# Side-chain swaps in a minibinder against a TlpA family disulfide reductase

The target is a TlpA family protein disulfide reductase from Odoribacteraceae.

Target sequence: MDRIFRERVKRQDYLEEYQHYRDENNRLAKGQPAVPFTFQDVDGKEVSLSDLKGKYVYIDVWATWCGPCKMEIPYLKKLEEKLHGRNIYFVSISCDEGKAGWLKFVKDEKLGGIQLNTGGDQSFMQAILCHGIPRFLLIDKDGNYINANMSRPSEPETLKILESLPGL

Starting binder: SGLTEEEIFDRLMKLIFKALRIMVGNIEAFDKLAEIAFEGPNVEGLIEYLEKLKKDPEFSSDQKERLAEVIEELKEVVRIINQ

Backbone model:
């Protein structure tokens, strides 16, 4: 077998990987139904995406060990304060495996919004093609994606986009 | 250089998938990048398209910075090929 044959086999492997990735990406496109979730809040109460229909949902995917995620916290708090009482939920989903450390951090830092933990479930992270955190998503009032790869709280376009949403 | 054609090809594919991960949720950009990459690969064409995306308002400032990183890595591949 020569090098050309090995290169063609590798191209076929990459094409198959691309096609699987494309199929998953299509489910995250604007207007598609958002990936459903049900996770526990700080009190152990289950919160599902379907419970949040009727308002926009800004999702922050993070962990207590993630420095860049924590650098966004002050900016997320400013968004939450500025948009207080508007038709938007701020939902933070921690992928921390240790629930106790997450609970302490949420309490100590007085984090607002809806605070959820995946409980070690990897299926949500895989379904949203989350290859790293922080990750942000924006969902409309009907539970469909506006942007499954949304800008961070610290970026100036984030507030502009949110303030422009119809019926916010 | 010191890279074989196979190593250059694998590095290009890694960079293409790195760019695709930046484009999650954007069907049009995703499909266009893949067309350039898989249906007639042209590294200069990849760079040109990614430069165009840096001007696209659908991408956040952070995404544009990450696109810039991929562009610089692709330019390094071009320099290696031309040596």
């Amino acid at each position: 077998m020569d090098r050309i044959f090995r290169e063609r086999v590798k191209r076929q492997d990459y094409l198959e990987e691309y096609q699987h990735y494309r199929d998953e990406n299509n489910r995250l496109a604007k207007g598609q139904p958002a990936v459903p979730f049900t996770f526990q809040d700080v009190d152990g109460k289950e919160v599902s995406l379907s419970d949040l229909k009727g308002k926009y949902v800004y999702i922050d995917v993070w962990a207590t060990w993630c420095g860049p995620c924590k650098m966004e916290i002050p900016y997320l708090k400013k968004l939450e304060e500025k948009l207080h009482g508007r038709n938007i939920y701020f939902v933070s989903i921690s992928c921390d495996e240790g629930k106790a450390g997450w609970l302490k951090f949420v309490k100590d830092e007085k984090l607002g919004g809806i605070q959820l933990n995946t409980g070690g479930d990897q299926s949500f992270m895989q379904a949203i093609l989350c290859h790293g955190i922080p990750r942000f998503l924006l969902i409309d009032k009907d539970g469909n994606y506006i942007n499954a790869n949304m800008s961070r709280p610290s970026e100036p376009e984030t507030l502009k986009i949110l303030e422009s949403l119809p019926g916010l | 250089s010191g890279l074989t054609e196979e190593e250059i090809f694998d590095r290009l594919m890694k960079l293409i998938f790195k760019a695709l991960r930046i484009m999650v949720g954007n069907i049009e950009a995703f499909d266009k990048l893949a067309e350039i990459a898989f249906e007639g690969p042209n590294v200069e064409g990849l760079i040109e398209y990614l430069e165009k995306l840096k001007k696209d308002p659908e991408f956040s400032s952070d995404q544009k910075e990450r696109l810039a990183e991929v562009i610089e890595e692709l330019k390094e591949v071009v320099r290696i090929i031309n040596q």

All structures here are computed, and every change in binding is a model's prediction rather than a measurement.

## Acidic residues facing the target

What happens when the binder takes D10W and D62Q together? D10, in helix 1, forms a salt bridge with target K10. D62, in helix 4, forms one with target R152 and has a backbone hydrogen bond to target E155.

Result: Predicted binding is about the same, so the starting binder remains the working design. W10 finds no steady partner, while Q62 rests against R152 and keeps the bond to E155. Neither salt bridge seems essential, although the two swaps could offset each other.

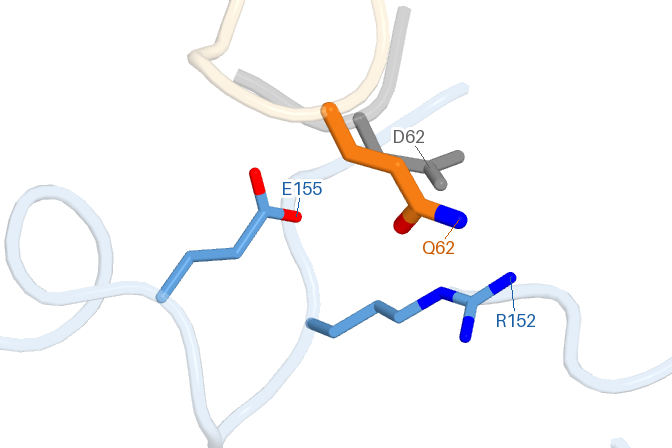
D62Q beside target R152 and E155, with the old side chain in gray, the new one in orange and target residues in blue. These views use one predicted model apiece and draw its polar contacts as dashes; the discussion ignores those that don't recur across predictions.

In binder helix 2, D31 pairs with target R22. What does D31N, a similar shape without the charge, do?

Result: The mutant is predicted to bind about as well and is set aside. N31 only grazes target Y18 and R22. This salt bridge probably contributes little, as is common where water competes for the charges.

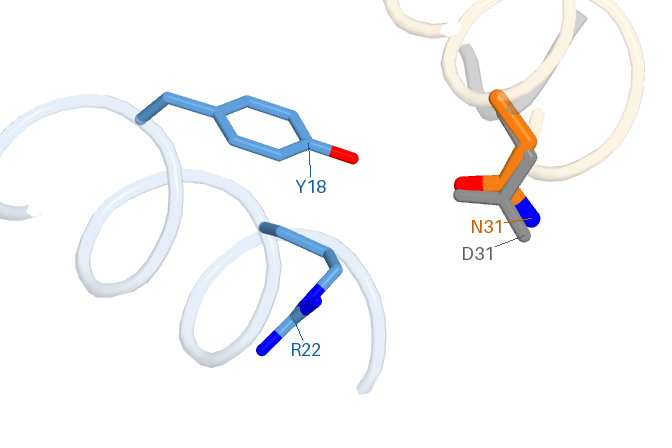
D31N with target Y18 and R22.

## The far end of helix 2

Binder F38 lies against Y14, L15 and Y18 on a target helix. How does F38L, still hydrophobic but smaller, compare?

Result: This mutant is predicted to bind worse and is dropped. L38 touches target V9 instead of the old partners. Leucine probably lacks the reach and flat face that suit a patch lined with tyrosines.

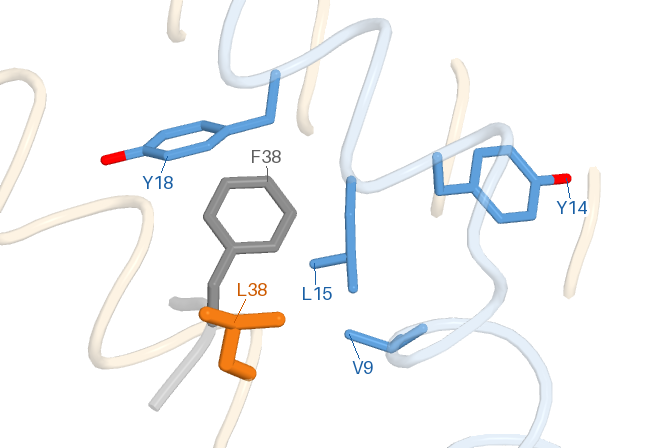
F38L with target V9, Y14, L15 and Y18.

And F38A, which reduces that same ring on target Y14, L15 and Y18 to a methyl group?

Result: Again the prediction is for worse binding, so F38 stays. The binder shifts on the target, and A38 merely brushes target F5. Both smaller residues lose the patch, suggesting that the ring helps seat the binder.

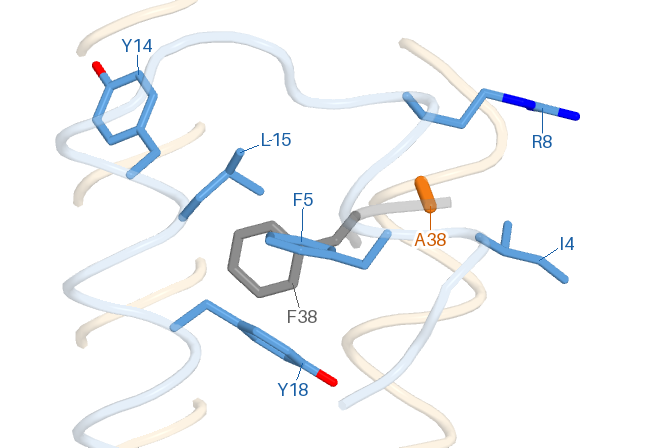
F38A with target residues including F5, Y14, L15 and Y18.

## The loop after helix 1, and sites along the helices

Binder V24, in the loop between helices 1 and 2, sits against target L129, while I8 in helix 1 has no steady target contact. What comes of I8L with V24I?

Result: The pair is predicted to bind better and becomes the working design. L8 still has no steady partner. I24 lightly touches a pocket formed by target Y21, N25, L28, I128, L129, H131, R135 and N149, and binder F17 gains contact with Y21. The extra carbon may fill the pocket better, but I8L could also contribute from within the binder.

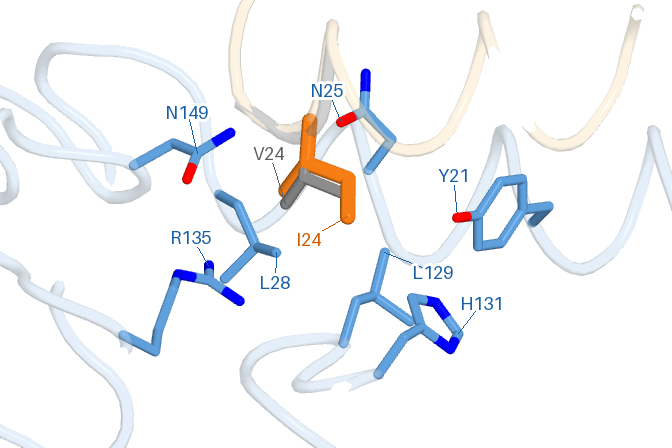
V24I among target Y21, N25, L28, L129, H131, R135 and N149.

Binder I24 now makes those light contacts around target L129. What if it is shortened by I24A?

Result: The alanine mutant is predicted to bind worse, and I24 is kept. The binder changes position, with A24 making backbone hydrogen bonds to target N25 and N149. These apparently cannot replace the missing hydrophobic bulk.

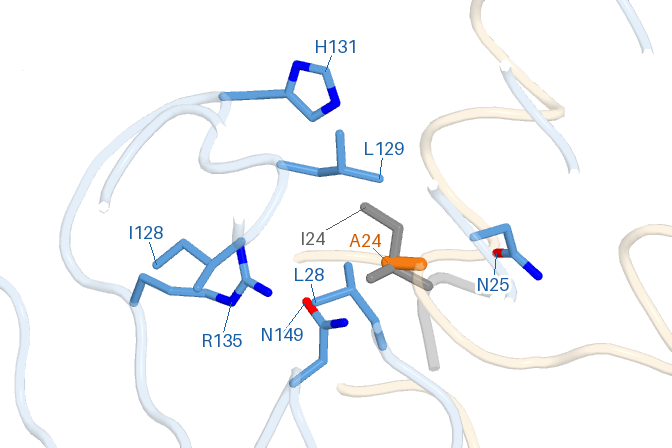
I24A with target residues including N25, L129 and N149.

How does the binder respond to R21M with I24Y? R21, in helix 1, lies against target Y21 and H131, and I24 occupies the neighboring pocket.

Result: Predicted binding is far worse, and both swaps are discarded. M21 keeps the arginine's partners and Y24 presses on target N25 and L129, but binder L20 loses its contact with target Y21. The tyrosine may be too large for the pocket, though its effect cannot be separated from that of R21M.

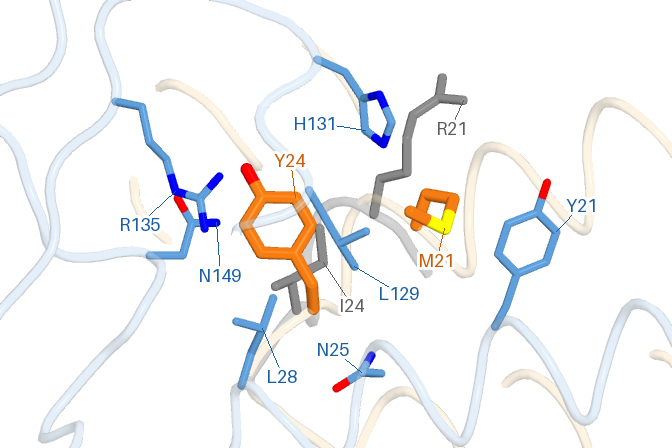
I24Y and R21M with target residues including Y21, N25, L129 and H131.

Binder M13, in helix 1, rests on target Y14, and G45, in helix 3, has no steady target contact. What do M13I and G45K do together?

Result: There is little predicted change, and the working design stands. I13 still meets Y14, and K45 finds no lasting partner. Position 13 seems able to cover the tyrosine with either hydrophobic side chain.

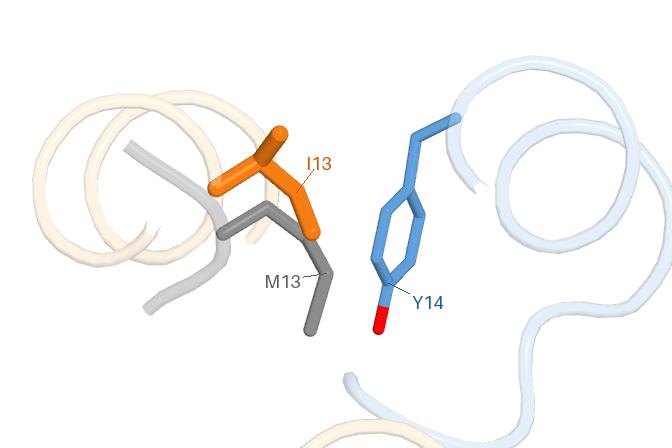
M13I with target Y14.

What about I24T with Q63K? Binder I24 lightly lines the pocket at target L129, and Q63, in helix 4, just reaches target N149.

Result: The mutant is predicted to bind worse and is not kept. T24 touches L129 and hydrogen-bonds to target Y21 and, through its backbone, to N149. K63 lies against N149 and bonds to its backbone. Meanwhile binder F17 and L20 both lose their packing on Y21. The polar contacts may not repay that loss, and either swap could be responsible.

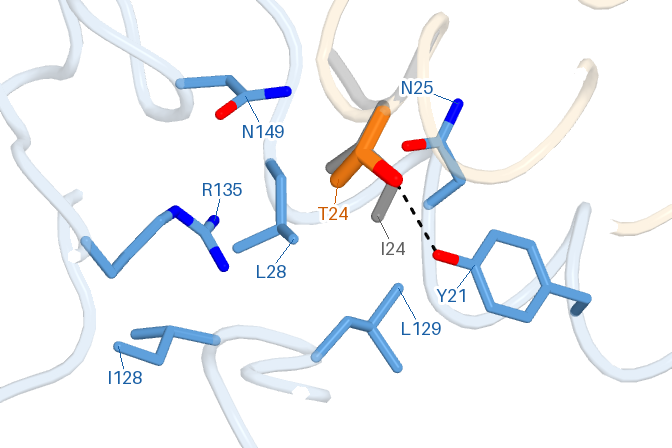
I24T with target residues including Y21, L129 and N149.

## Helix 4, helix 1 and the loop

Binder D62 still has its salt bridge to target R152 and its backbone bond to E155. What does D62N do on its own?

Result: This mutant is predicted to bind better and takes over as the working design. N62 gives up the salt bridge and keeps the backbone bond. Removing a negative charge near target E155 and E157 may relieve repulsion. The earlier D62Q also removed that charge without a gain, so either asparagine's shorter length matters or D10W masked a benefit.

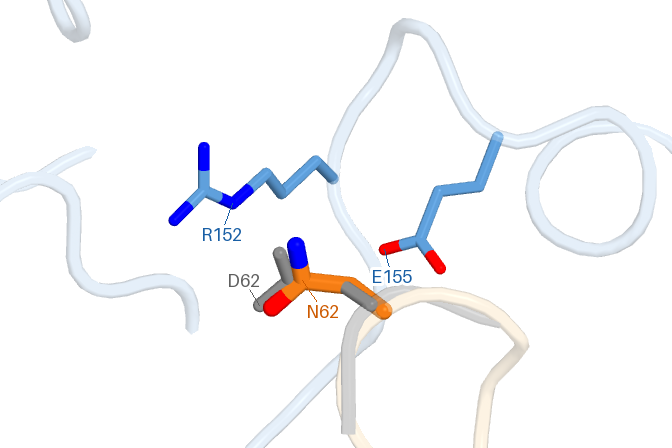
D62N with target R152 and E155.

In helix 1, binder E6 forms a salt bridge with target K10, and in the loop I24 sits against target L129. What follows from E6D with I24N?

Result: The pair is predicted to bind far worse, so neither swap is carried forward. D6 pairs with target R8 instead. N24 touches target L28 and hydrogen-bonds with N25, L129 and N149, while the backbone bonds from binder I22 to N149 and from S61 to target E155 disappear. Burying a polar amide may cost more than its new bonds return, although E6D could share the blame.

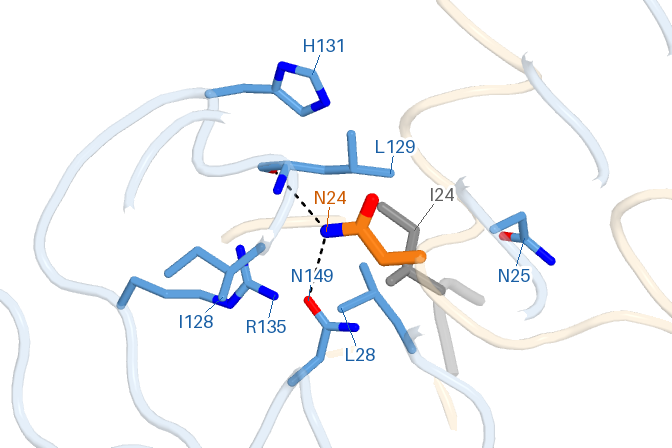
I24N with target residues including N25, L28, L129 and N149.

## Helix 2 and the N terminus

Binder A34, in helix 2, sits against target Y18. What happens when A34G removes its methyl group?

Result: Binding is predicted to be better, and this becomes the working design. G34 scarcely touches Y18, but binder F30, one turn away, gains a backbone hydrogen bond to it. Glycine usually destabilizes a helix, yet here it may make room for the tyrosine to approach the backbone.

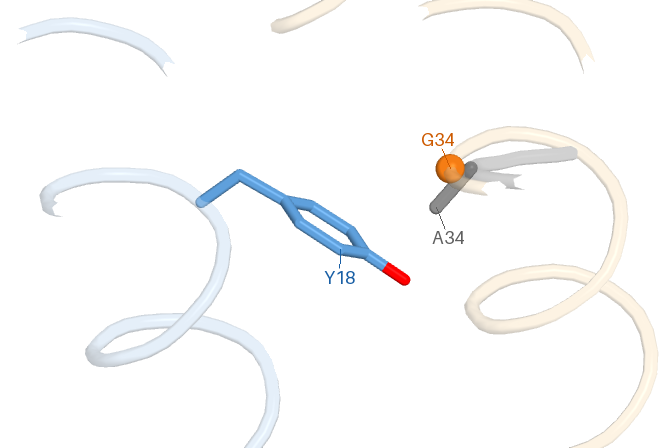
A34G with target Y18.

Binder G2, in the N-terminal loop, has no steady contact with the target. Does G2N make a difference?

Result: Predicted binding hardly moves, and G2 stays. N2 has no steady contact either, probably because this end of the chain lies away from the interface.

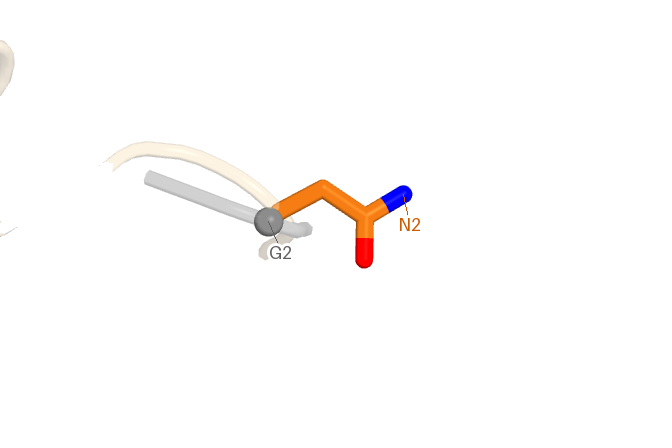
G2N, with no target residue near enough to be drawn.

What if binder D31, the partner of target R22, keeps its charge but grows longer through D31E?

Result: The mutant is predicted to bind much as before and is passed over. E31 only skims target Y18 and R22. As with D31N, the salt bridge goes at no evident cost, which supports a minor role for it.

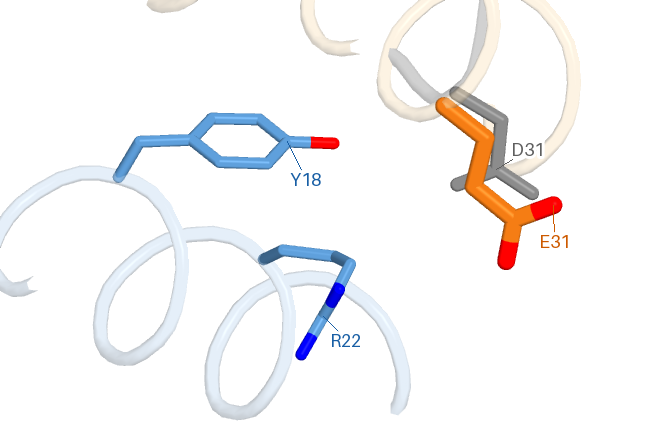
D31E with target Y18 and R22.

## Around the edges of the interface

At the start of helix 4, binder S61 makes backbone hydrogen bonds to target E155 and E157, and its hydroxyl also bonds to E157. How does S61T fare?

Result: The prediction is essentially unchanged, so S61 remains. T61 makes the same bonds. Threonine supplies a hydroxyl too, and its added methyl seems neither to help nor to obstruct.

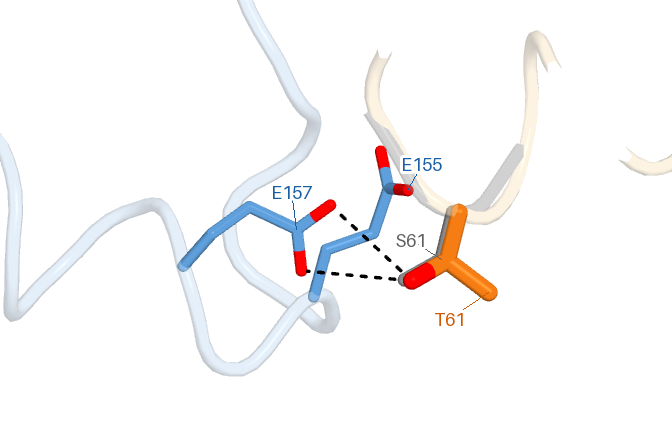
S61T with target E155 and E157.

Binder D10 now pairs with target K10 and hydrogen-bonds to target Y14, while binder R21 lies against target Y21 and H131. What do D10I and R21Q bring?

Result: This mutant is predicted to bind about equally well and is not adopted. I10 just brushes Y14, and Q21 keeps only the contact with H131. Unless the effects cancel, neither charge appears necessary.

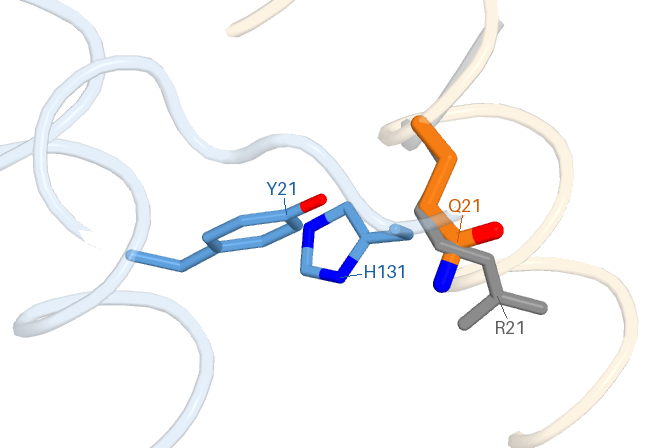
R21Q with target Y21 and H131.

What does D10S do alone, replacing the binder carboxylate that meets target K10 and Y14 with a small hydroxyl?

Result: No real change in binding is predicted, and D10 stays. S10 loses both polar interactions and makes only glancing contact with Y14. Together with the tryptophan and isoleucine mutants, this suggests a tolerant position.

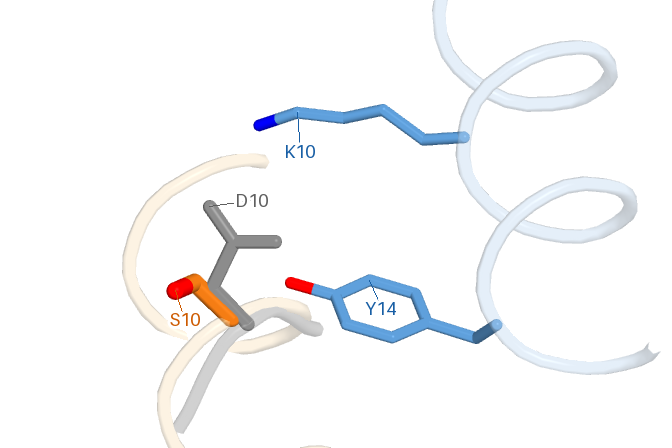
D10S with target K10 and Y14.

Near the start of helix 2, binder I27 rests on target N26 and A29. What is the effect of I27T?

Result: Predicted binding stays level, leaving the working design as it is. T27 keeps N26 but loses A29. This site is probably exposed enough to accept a smaller, polar residue.

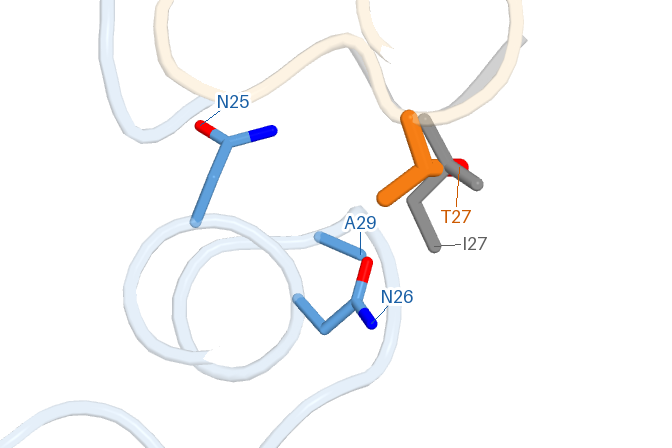
I27T with target N25, N26 and A29.

## The whole interface

The best design carries I8L, V24I, A34G and D62N. It is predicted to bind far better than the starting binder, and its modelled interface is a confident one.

Final binder: SGLTEEELFDRLMKLIFKALRIMIGNIEAFDKLGEIAFEGPNVEGLIEYLEKLKKDPEFSSNQKERLAEVIEELKEVVRIINQ

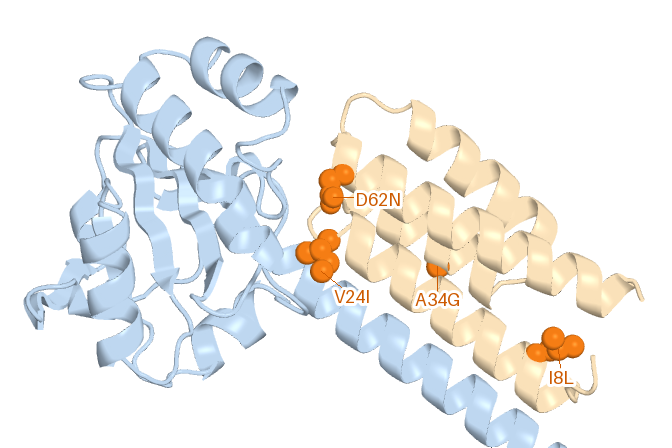
The final complex, with the target in pale blue, the binder in pale orange and the side chains that differ from the start as orange spheres.

What does this target want from a binder? The predictions favor hydrophobic cover over its helical tyrosines Y14, Y18 and Y21, supplied by binder F9, M13, F17, L20, F30 and F38. Among these, position 38 favors its aromatic ring over smaller side chains, and 13 tolerates isoleucine. At binder position 34, glycine is favored over alanine, probably to leave room for target Y18.

In the pocket by target L129, the predictions favor a medium-sized, branched hydrophobic residue at binder position 24, ideally isoleucine among those tried. At helix 4 they favor neutral asparagine at 62, with serine or threonine at 61 bonding to target E155 and E157. The salt bridges from binder positions 10 and 31 appear optional.

The predictions argue against shrinking binder F38 or I24. They also discourage a polar or bulky residue at 24, even one that adds hydrogen bonds, although those were tried only alongside other swaps.